Computational notebook: a minibinder against the ribosome-associated protein from Pseudopedobacter

Target, ribosome-associated protein (Pseudopedobacter): MKIQVNTDKNINGKESLANYVKTTIEENLNRFDELITRVDVHLSDDNANKEGAADKRCLIEVKAENIPSVAVSTVEETLHKAINVAIEKMKKTLSSKLEKLHDNKR
Binder, starting design, a minibinder: SEYYNGDYVFIFPSEDEEEKKLANKVFSKGEKSRATLIRFYLFFTKYSKENGISNKEFPKKFAKIARYLLENKIIEATDEEIEEIIKEVASQ

Every structure and every binding outcome below was computed, and no laboratory affinity measurement supports any of them.

Trial 1. Summary for D7W, P13Y, T45Q and K49N, made together on the starting design, the first template: a large setback, by prediction. In the binder's first loop, D7 had formed a salt bridge with target K100 and P13 had packed on target S73. On helix 2, T45 had lain against target R57, while K49 had paired with target D8, bonded to the backbone of D45 and packed on D45 and D46. The variant gave no trustworthy pose, so its new contacts are unknown. One likely factor is K49N, which removed a positive charge from an acidic patch. The template was kept.

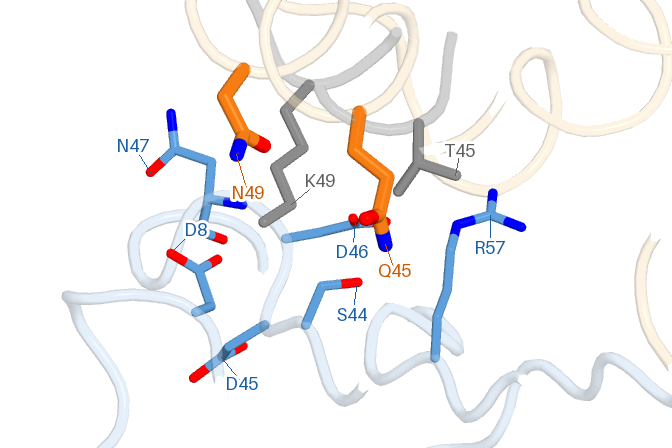
Close-up of K49N and T45Q, the variant laid onto the earlier design's pose, with the old side chains gray, the new ones orange and target residues D8, D45, D46 and R57 among those in blue. The close-ups each come from a single predicted structure, whose polar contacts are dashed; a bond that most other predictions lack is treated as absent in the text.

Trial 2. Binding verdict, N55T in the binder: much worsened, according to the model. N55 sits in the loop before helix 3. In the template its side chain hydrogen-bonded to the backbone of target A54 and to target R57. With threonine, the predicted complex could not be placed reliably. Asparagine carries an amide that threonine lacks, and losing it probably cost one or both of those bonds. The template stayed as it was.

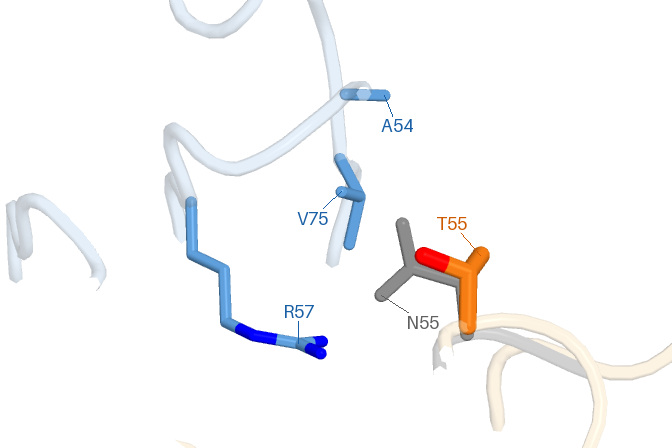
Close-up of N55T, the variant laid onto the earlier design's pose, with target residues A54, R57 and V75.

Trial 3. For the V9T variant, binding to the target probably deteriorates, and by a wide margin. V9 belongs to the first loop, where its backbone paired with the backbone of target A71. Threonine is close to valine in size but more polar, and the model could not settle on a pose for it. A backbone bond does not depend directly on the side chain, so the recorded contact does not fully explain the loss; the added polarity may have been unwelcome. V9 was retained.

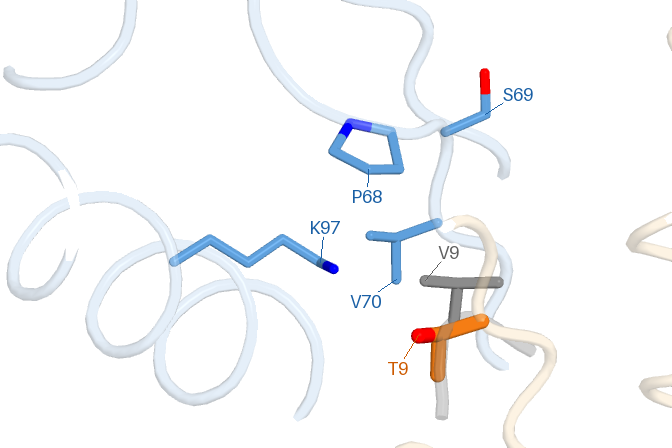
Close-up of V9T, with target residues P68, S69, V70 and K97.

Trial 4. In this binder, Y4T, V9K, F27I and K49I together are predicted to reduce binding strongly. Y4, in the first loop, had packed on target P68, and V9 had paired with the backbone of target A71. F27, on helix 1, had packed on target S69 and A71, and K49 had met the acidic target residues D8, D45 and D46. No dependable pose came back. Isoleucine at 49 cannot offer the charge that lysine did, which may have contributed, but the four changes cannot be separated. None was carried forward.

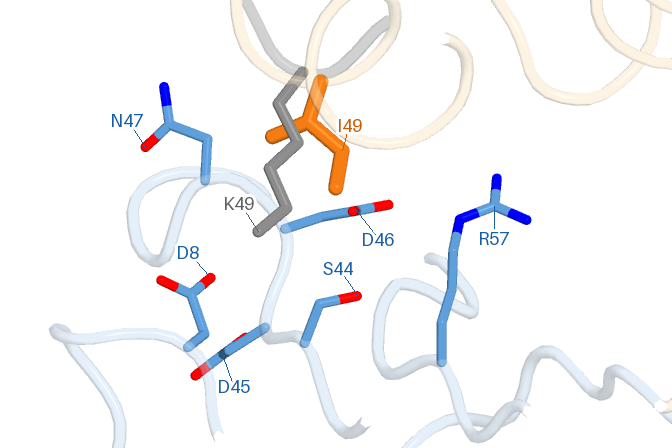
Close-up of K49I, the variant laid onto the earlier design's pose, with target residues that include D8, D45, D46 and R57.

Trial 5. Effect on affinity, D7P: beneficial, and the predicted gain was large. The salt bridge from D7 to target K100 disappeared, and P7 only grazed target K97. Nearby, however, Y4 now packed on target K89 and K92, and N5 hydrogen-bonded to target S96. The salt bridge was evidently dispensable in the model. Proline is stiffer than aspartate and may have helped the loop settle, though the contacts cannot prove it. D7P was carried forward, and the design with P7 became the template.

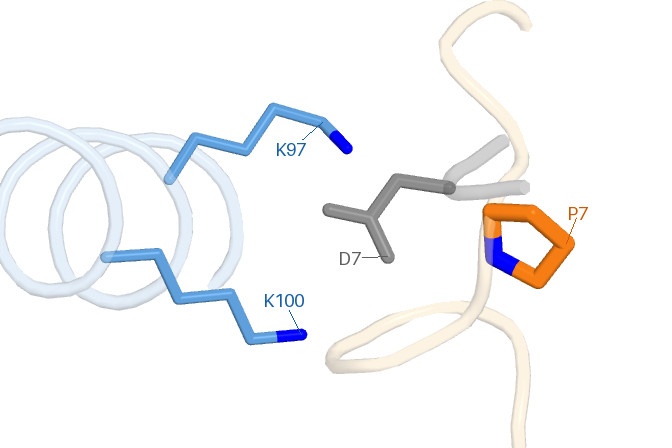
Close-up of D7P, with target residues K97 and K100.

Trial 6. Summary for F58I: a large setback, by prediction. F58, on helix 3, had packed on target R57. The isoleucine variant yielded no pose worth trusting. An aromatic ring can stack favorably against a positively charged arginine, and isoleucine, though also greasy, has no ring to offer. That difference probably mattered here. The template kept F58.

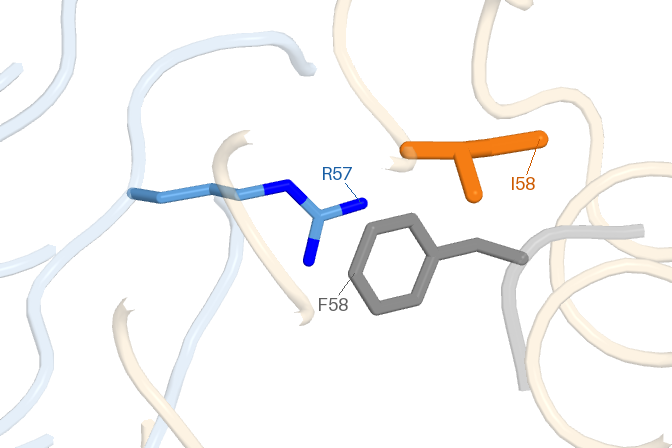
Close-up of F58I, the variant laid onto the earlier design's pose, with target residue R57.

Trial 7. Binding verdict, Y4M, F27Y, L42T and E88L in the binder: improved, the model suggests. M4 kept the contacts with target K89 and K92 and added T93. Y27 hydrogen-bonded to target E61 and packed on E61, S69, V70 and A71, where F27 had packed only on A71. On helix 2, T42 still packed on target H42; on helix 4, residue 88 had no steady target contact before or after. V9 gained packing on target V70 and I38 on E61, while N5 lost its bond to S96, Y41 its packing on L59 and K49 its salt bridge with D8. The tyrosine's added hydroxyl, able to hydrogen-bond, is a plausible contributor, but this trial alone credits no single mutation. All four were carried forward into the new template.

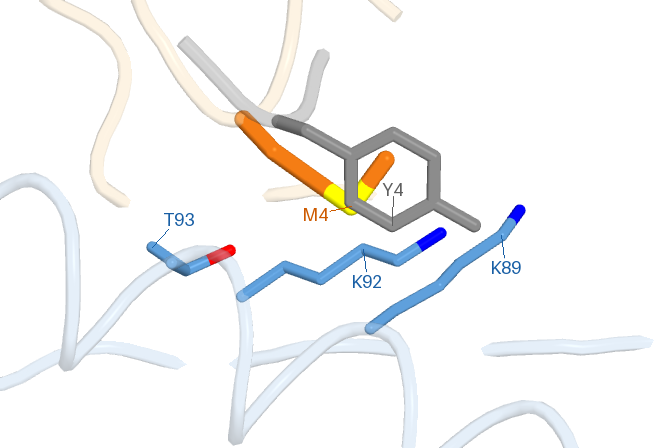
Close-up of Y4M, with target residues K89, K92 and T93.

Trial 8. For the V9L, P13T, Y27F and K49N variant, binding to the target probably deteriorates, and severely. In the template V9 packed on target V70 and paired with the backbone of A71, P13 packed on target S73, T74 and V75, Y27 bonded to target E61, and K49 packed on target D46. The variant's pose was too uncertain to read. Phenylalanine has no hydroxyl with which to keep the bond to E61, a possible part of the loss among four simultaneous changes. The template was unchanged.

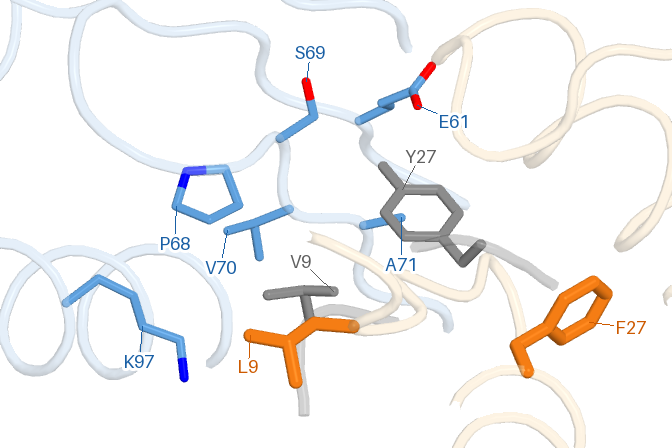
Close-up of Y27F and V9L, the variant laid onto the earlier design's pose, with target residues that include E61, V70 and A71.

Trial 9. In this binder, M4A, F10K, Y27F and I38V together are predicted to reduce binding greatly. M4 had packed on target K89, K92 and T93, F10 on target A71, Y27 on the strand residues around E61, and I38, on helix 2, on target L59 and E61. The model found no convincing arrangement for the variant. F10K set a charged side chain where a greasy ring had met a small nonpolar alanine, a likely mismatch, though the blame cannot be divided. The template stood.

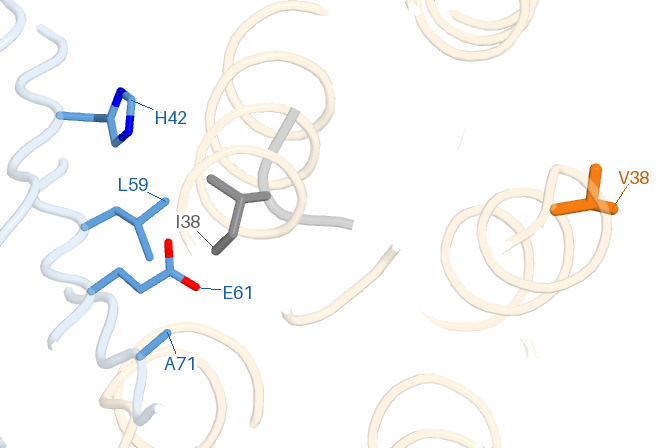
Close-up of I38V, the variant laid onto the earlier design's pose, with target residues H42, L59, E61 and A71.

Trial 10. Effect on affinity, P7F, I11F, P13N and E31L together: detrimental, with a large predicted loss. P7 had merely brushed target K97. I11 had paired through its backbone with target A71 and S73 and packed on V72 and T93, while P13 had packed on S73, T74 and V75. E31, on helix 2, had no steady contact with the target. The variant's pose could not be relied on. Asparagine at 13 is more polar than proline and may have suited V75 less well. The template was retained.

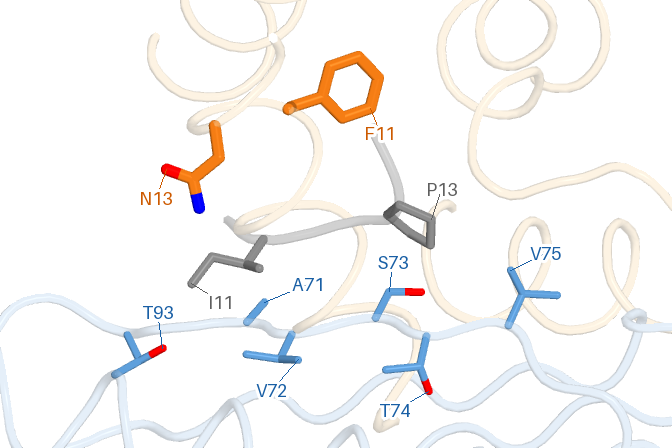
Close-up of P13N and I11F, the variant laid onto the earlier design's pose, with target residues that include A71, V72, S73, V75 and T93.

Trial 11. Summary for Y27F: a large setback, by prediction. This single change had a readable pose. F27 still packed on target S69 and A71, but the hydrogen bond to target E61 was gone, along with the packing on E61 and V70. V9 also lost its contact with V70, and P13 its contacts with T74 and V75. The two side chains differ only by a hydroxyl, so losing its bond to E61 probably accounts for part of the drop. Y27 remained in the template.

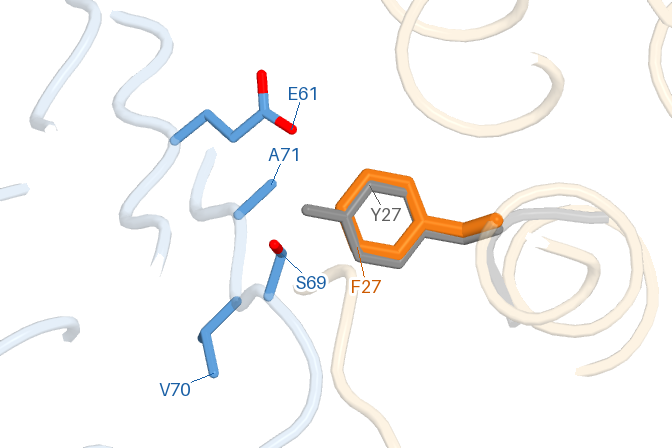
Close-up of Y27F, with target residues E61, S69, V70 and A71.

Trial 12. Binding verdict, Y41Q in the binder: much worsened, according to the model. Y41, on helix 2, had hydrogen-bonded to target S73 and packed against it. Glutamine can also form hydrogen bonds, yet the model returned no pose firm enough to interpret. It lacks the broad aromatic ring of tyrosine, which suggests that the ring mattered as well as the polar group. The template was not altered.

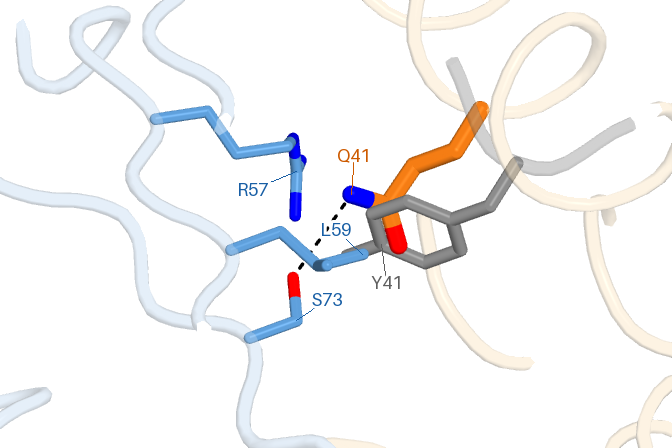
Close-up of Y41Q, with target residues R57, L59 and S73.

Trial 13. For the F12Y variant, binding to the target probably deteriorates, again by a large margin. F12, in the first loop, had made only marginal contact with target S73, and Y12 made no lasting contact at all. The whole pose moved. P7 gained a backbone bond to target K97 and Y8 packed on P68 and S69, but M4 lost K89 and K92, and G6 lost its backbone bond to K97. Why one added hydroxyl had this effect is not clear from the contacts. The template kept F12.

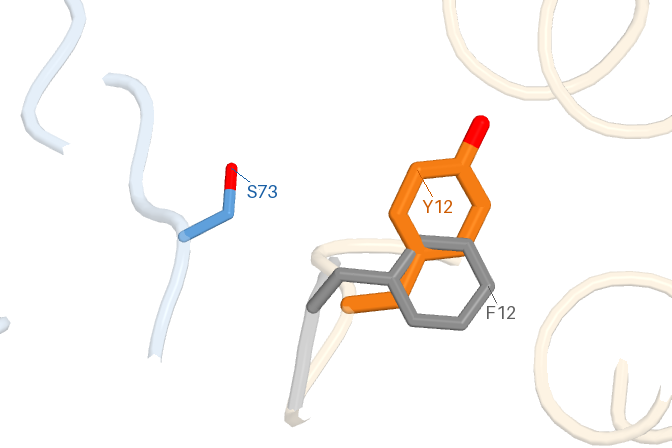
Close-up of F12Y, with target residue S73.

Trial 14. In this binder, M4D is not predicted to alter binding appreciably. M4 had packed on target K89, K92 and T93, whereas D4 held no steady contact with the target. A negative charge near two lysines might have been expected to help, but no salt bridge appeared. The level result suggests that the methionine's packing contributed little. With no gain to carry forward, M4 stayed in the template.

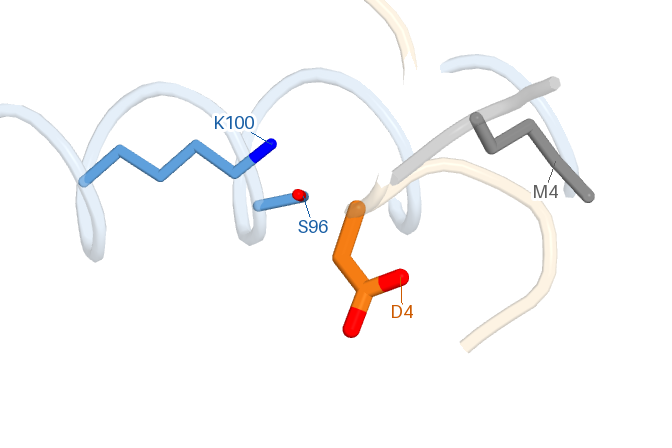
Close-up of M4D, the old binder laid onto the new pose, with target residues S96 and K100.

Trial 15. Effect on affinity, I11L, Y27R, I38N and F58Y together: detrimental, and heavily so in the prediction. I11 had paired with target A71 and S73, Y27 had bonded to target E61, I38 had packed on L59 and E61, and F58 had packed on R57. None of the replacements could be assigned contacts, because the pose was unreliable. I38N put a polar side chain beside the greasy L59, which may have hurt, but the trial does not isolate it. The template was unchanged.

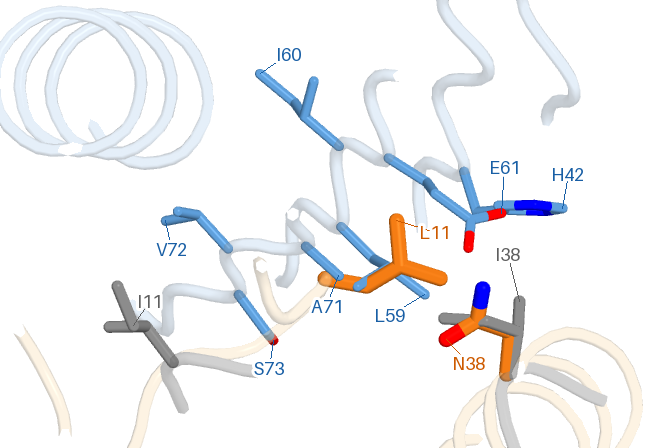
Close-up of I11L and I38N, the variant laid onto the earlier design's pose, with target residues that include L59, E61, A71, V72 and S73.

Trial 16. Summary for G6P, Y8F, V9E and I38F: a large setback, by prediction. G6 and Y8 had each held target K97 through a backbone hydrogen bond, V9 had packed on target V70 and paired with the backbone of A71, and I38 had packed on L59 and E61. No settled pose emerged for the variant. V9E brought a charged side chain to nonpolar V70, a probable mismatch, though any of the four may have contributed. The template was kept.

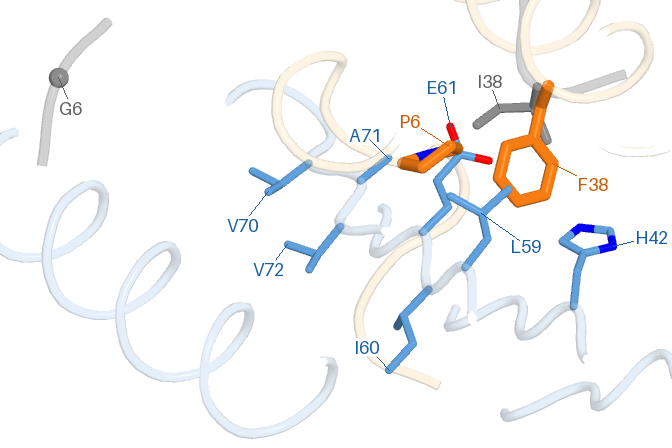
Close-up of I38F and G6P, the variant laid onto the earlier design's pose, with target residues that include L59, E61, V70 and A71.

Trial 17. Binding verdict, M4I in the binder: steady, as far as the model can tell. The methionine's packing on target K89, K92 and T93 was lost, and I4 found no stable partner on the target. Isoleucine is greasy like methionine, yet the contacts were not kept, and the prediction hardly moved. This again suggests that side-chain packing at position 4 was not essential. The template retained M4.

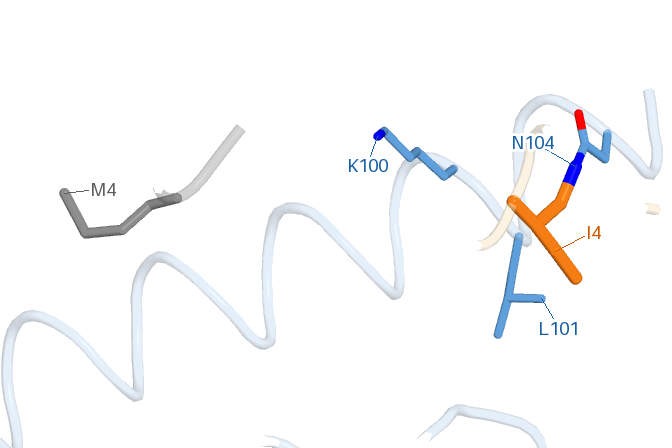
Close-up of M4I, the old binder laid onto the new pose, with target residues K100, L101 and N104.

Trial 18. For the M4W variant, binding to the target probably deteriorates, and the predicted drop was large. W4 packed on target P68 and K97 and paired through its backbone with target N66. Y8 gained packing on P68 and S69, and V9 a backbone pairing with S69. In exchange, G6 and Y8 lost their backbone bonds to K97, and P13 lost T74. The bulk of tryptophan may have pushed the loop out of its earlier register. The template still carried M4.

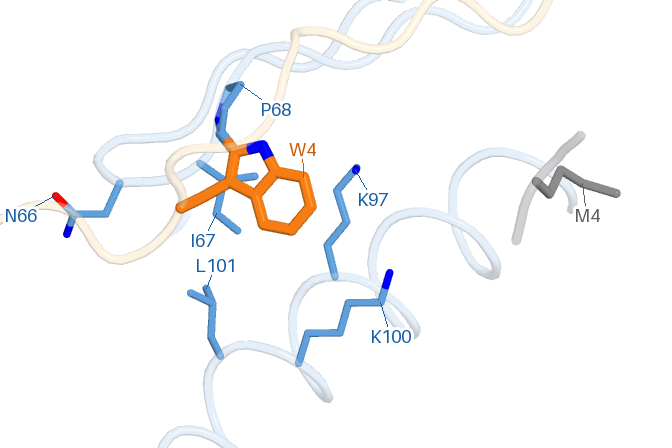
Close-up of M4W, the old binder laid onto the new pose, with target residues that include N66, P68, K97 and K100.

Trial 19. In this binder, G6P, P7Q, I11V and N55D together are predicted to reduce binding sharply. G6 had bonded to target K97 through its backbone, P7 had barely met K97, and I11 had paired with A71 and S73 and packed on V72 and T93. N55 had bonded to R57 and to the backbone of A54, and had packed on V75. The variant had no pose that could be trusted. Aspartate carries a charge that might suit R57, but it lacks the asparagine's amide, a possible reason for part of the loss. The template was left as it stood.

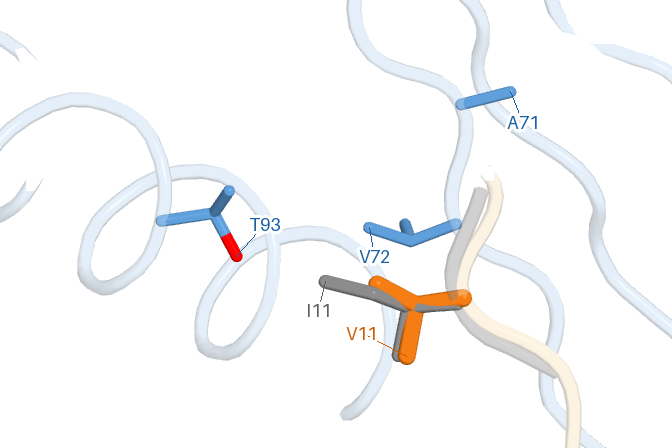
Close-up of I11V, with target residues A71, V72 and T93.

The best design overall was therefore the template set in trial 7, which carries D7P, Y4M, F27Y, L42T and E88L. It was predicted to bind far better than the starting design.

Binder, final design: SEYMNGPYVFIFPSEDEEEKKLANKVYSKGEKSRATLIRFYTFFTKYSKENGISNKEFPKKFAKIARYLLENKIIEATDEEIEEIIKLVASQ

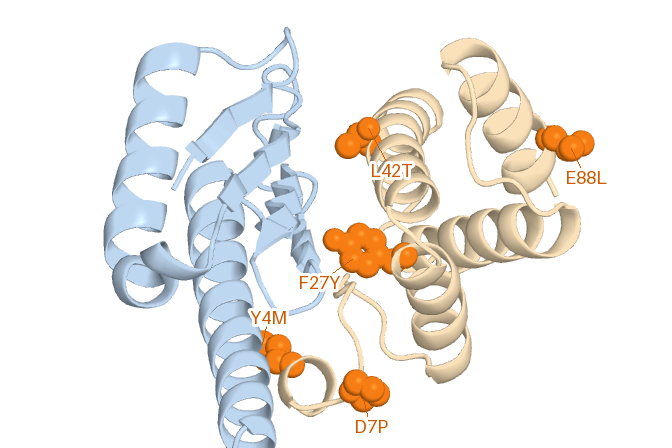
The whole final complex, with the target pale blue, the binder pale orange and the side chains that differ from the start shown as orange spheres.

What this target wants from a binder, as far as the predictions go, is a first loop that runs along target strand residues V70 to V75, backed by helices that reach E61, R57 and S73. The clearest lessons come from mutations tested alone. Position 27 favors tyrosine, whose hydroxyl can bond to E61 while the ring packs nearby; phenylalanine fell well short. Position 41 favors tyrosine at S73 over glutamine. Position 58 favors an aromatic phenylalanine against R57 over isoleucine, and position 55 favors asparagine, with its amide, over threonine. In the loop, valine at 9 was preferred to threonine, and phenylalanine at 12 to tyrosine, although the contacts explain neither fully.

Position 7 favored proline over aspartate, so a salt bridge to K100 was not needed. Position 4 was forgiving: methionine, aspartate and isoleucine came out about level, but bulky tryptophan did not suit it.

Other advice is more tentative, because those mutations were tested only in groups. The predictions are consistent with keeping greasy side chains at 10, 11 and 38, proline at 13, and a positive charge at 49 near the acidic D45 and D46. Glycine at 6 is also best left alone, since its backbone holds K97. L42T and E88L arrived with an improvement, but their own shares are unknown. What the predictions advise against is polar or charged side chains facing V70 and A71, the loss of the ring at 41 or 58, and excess bulk at position 4.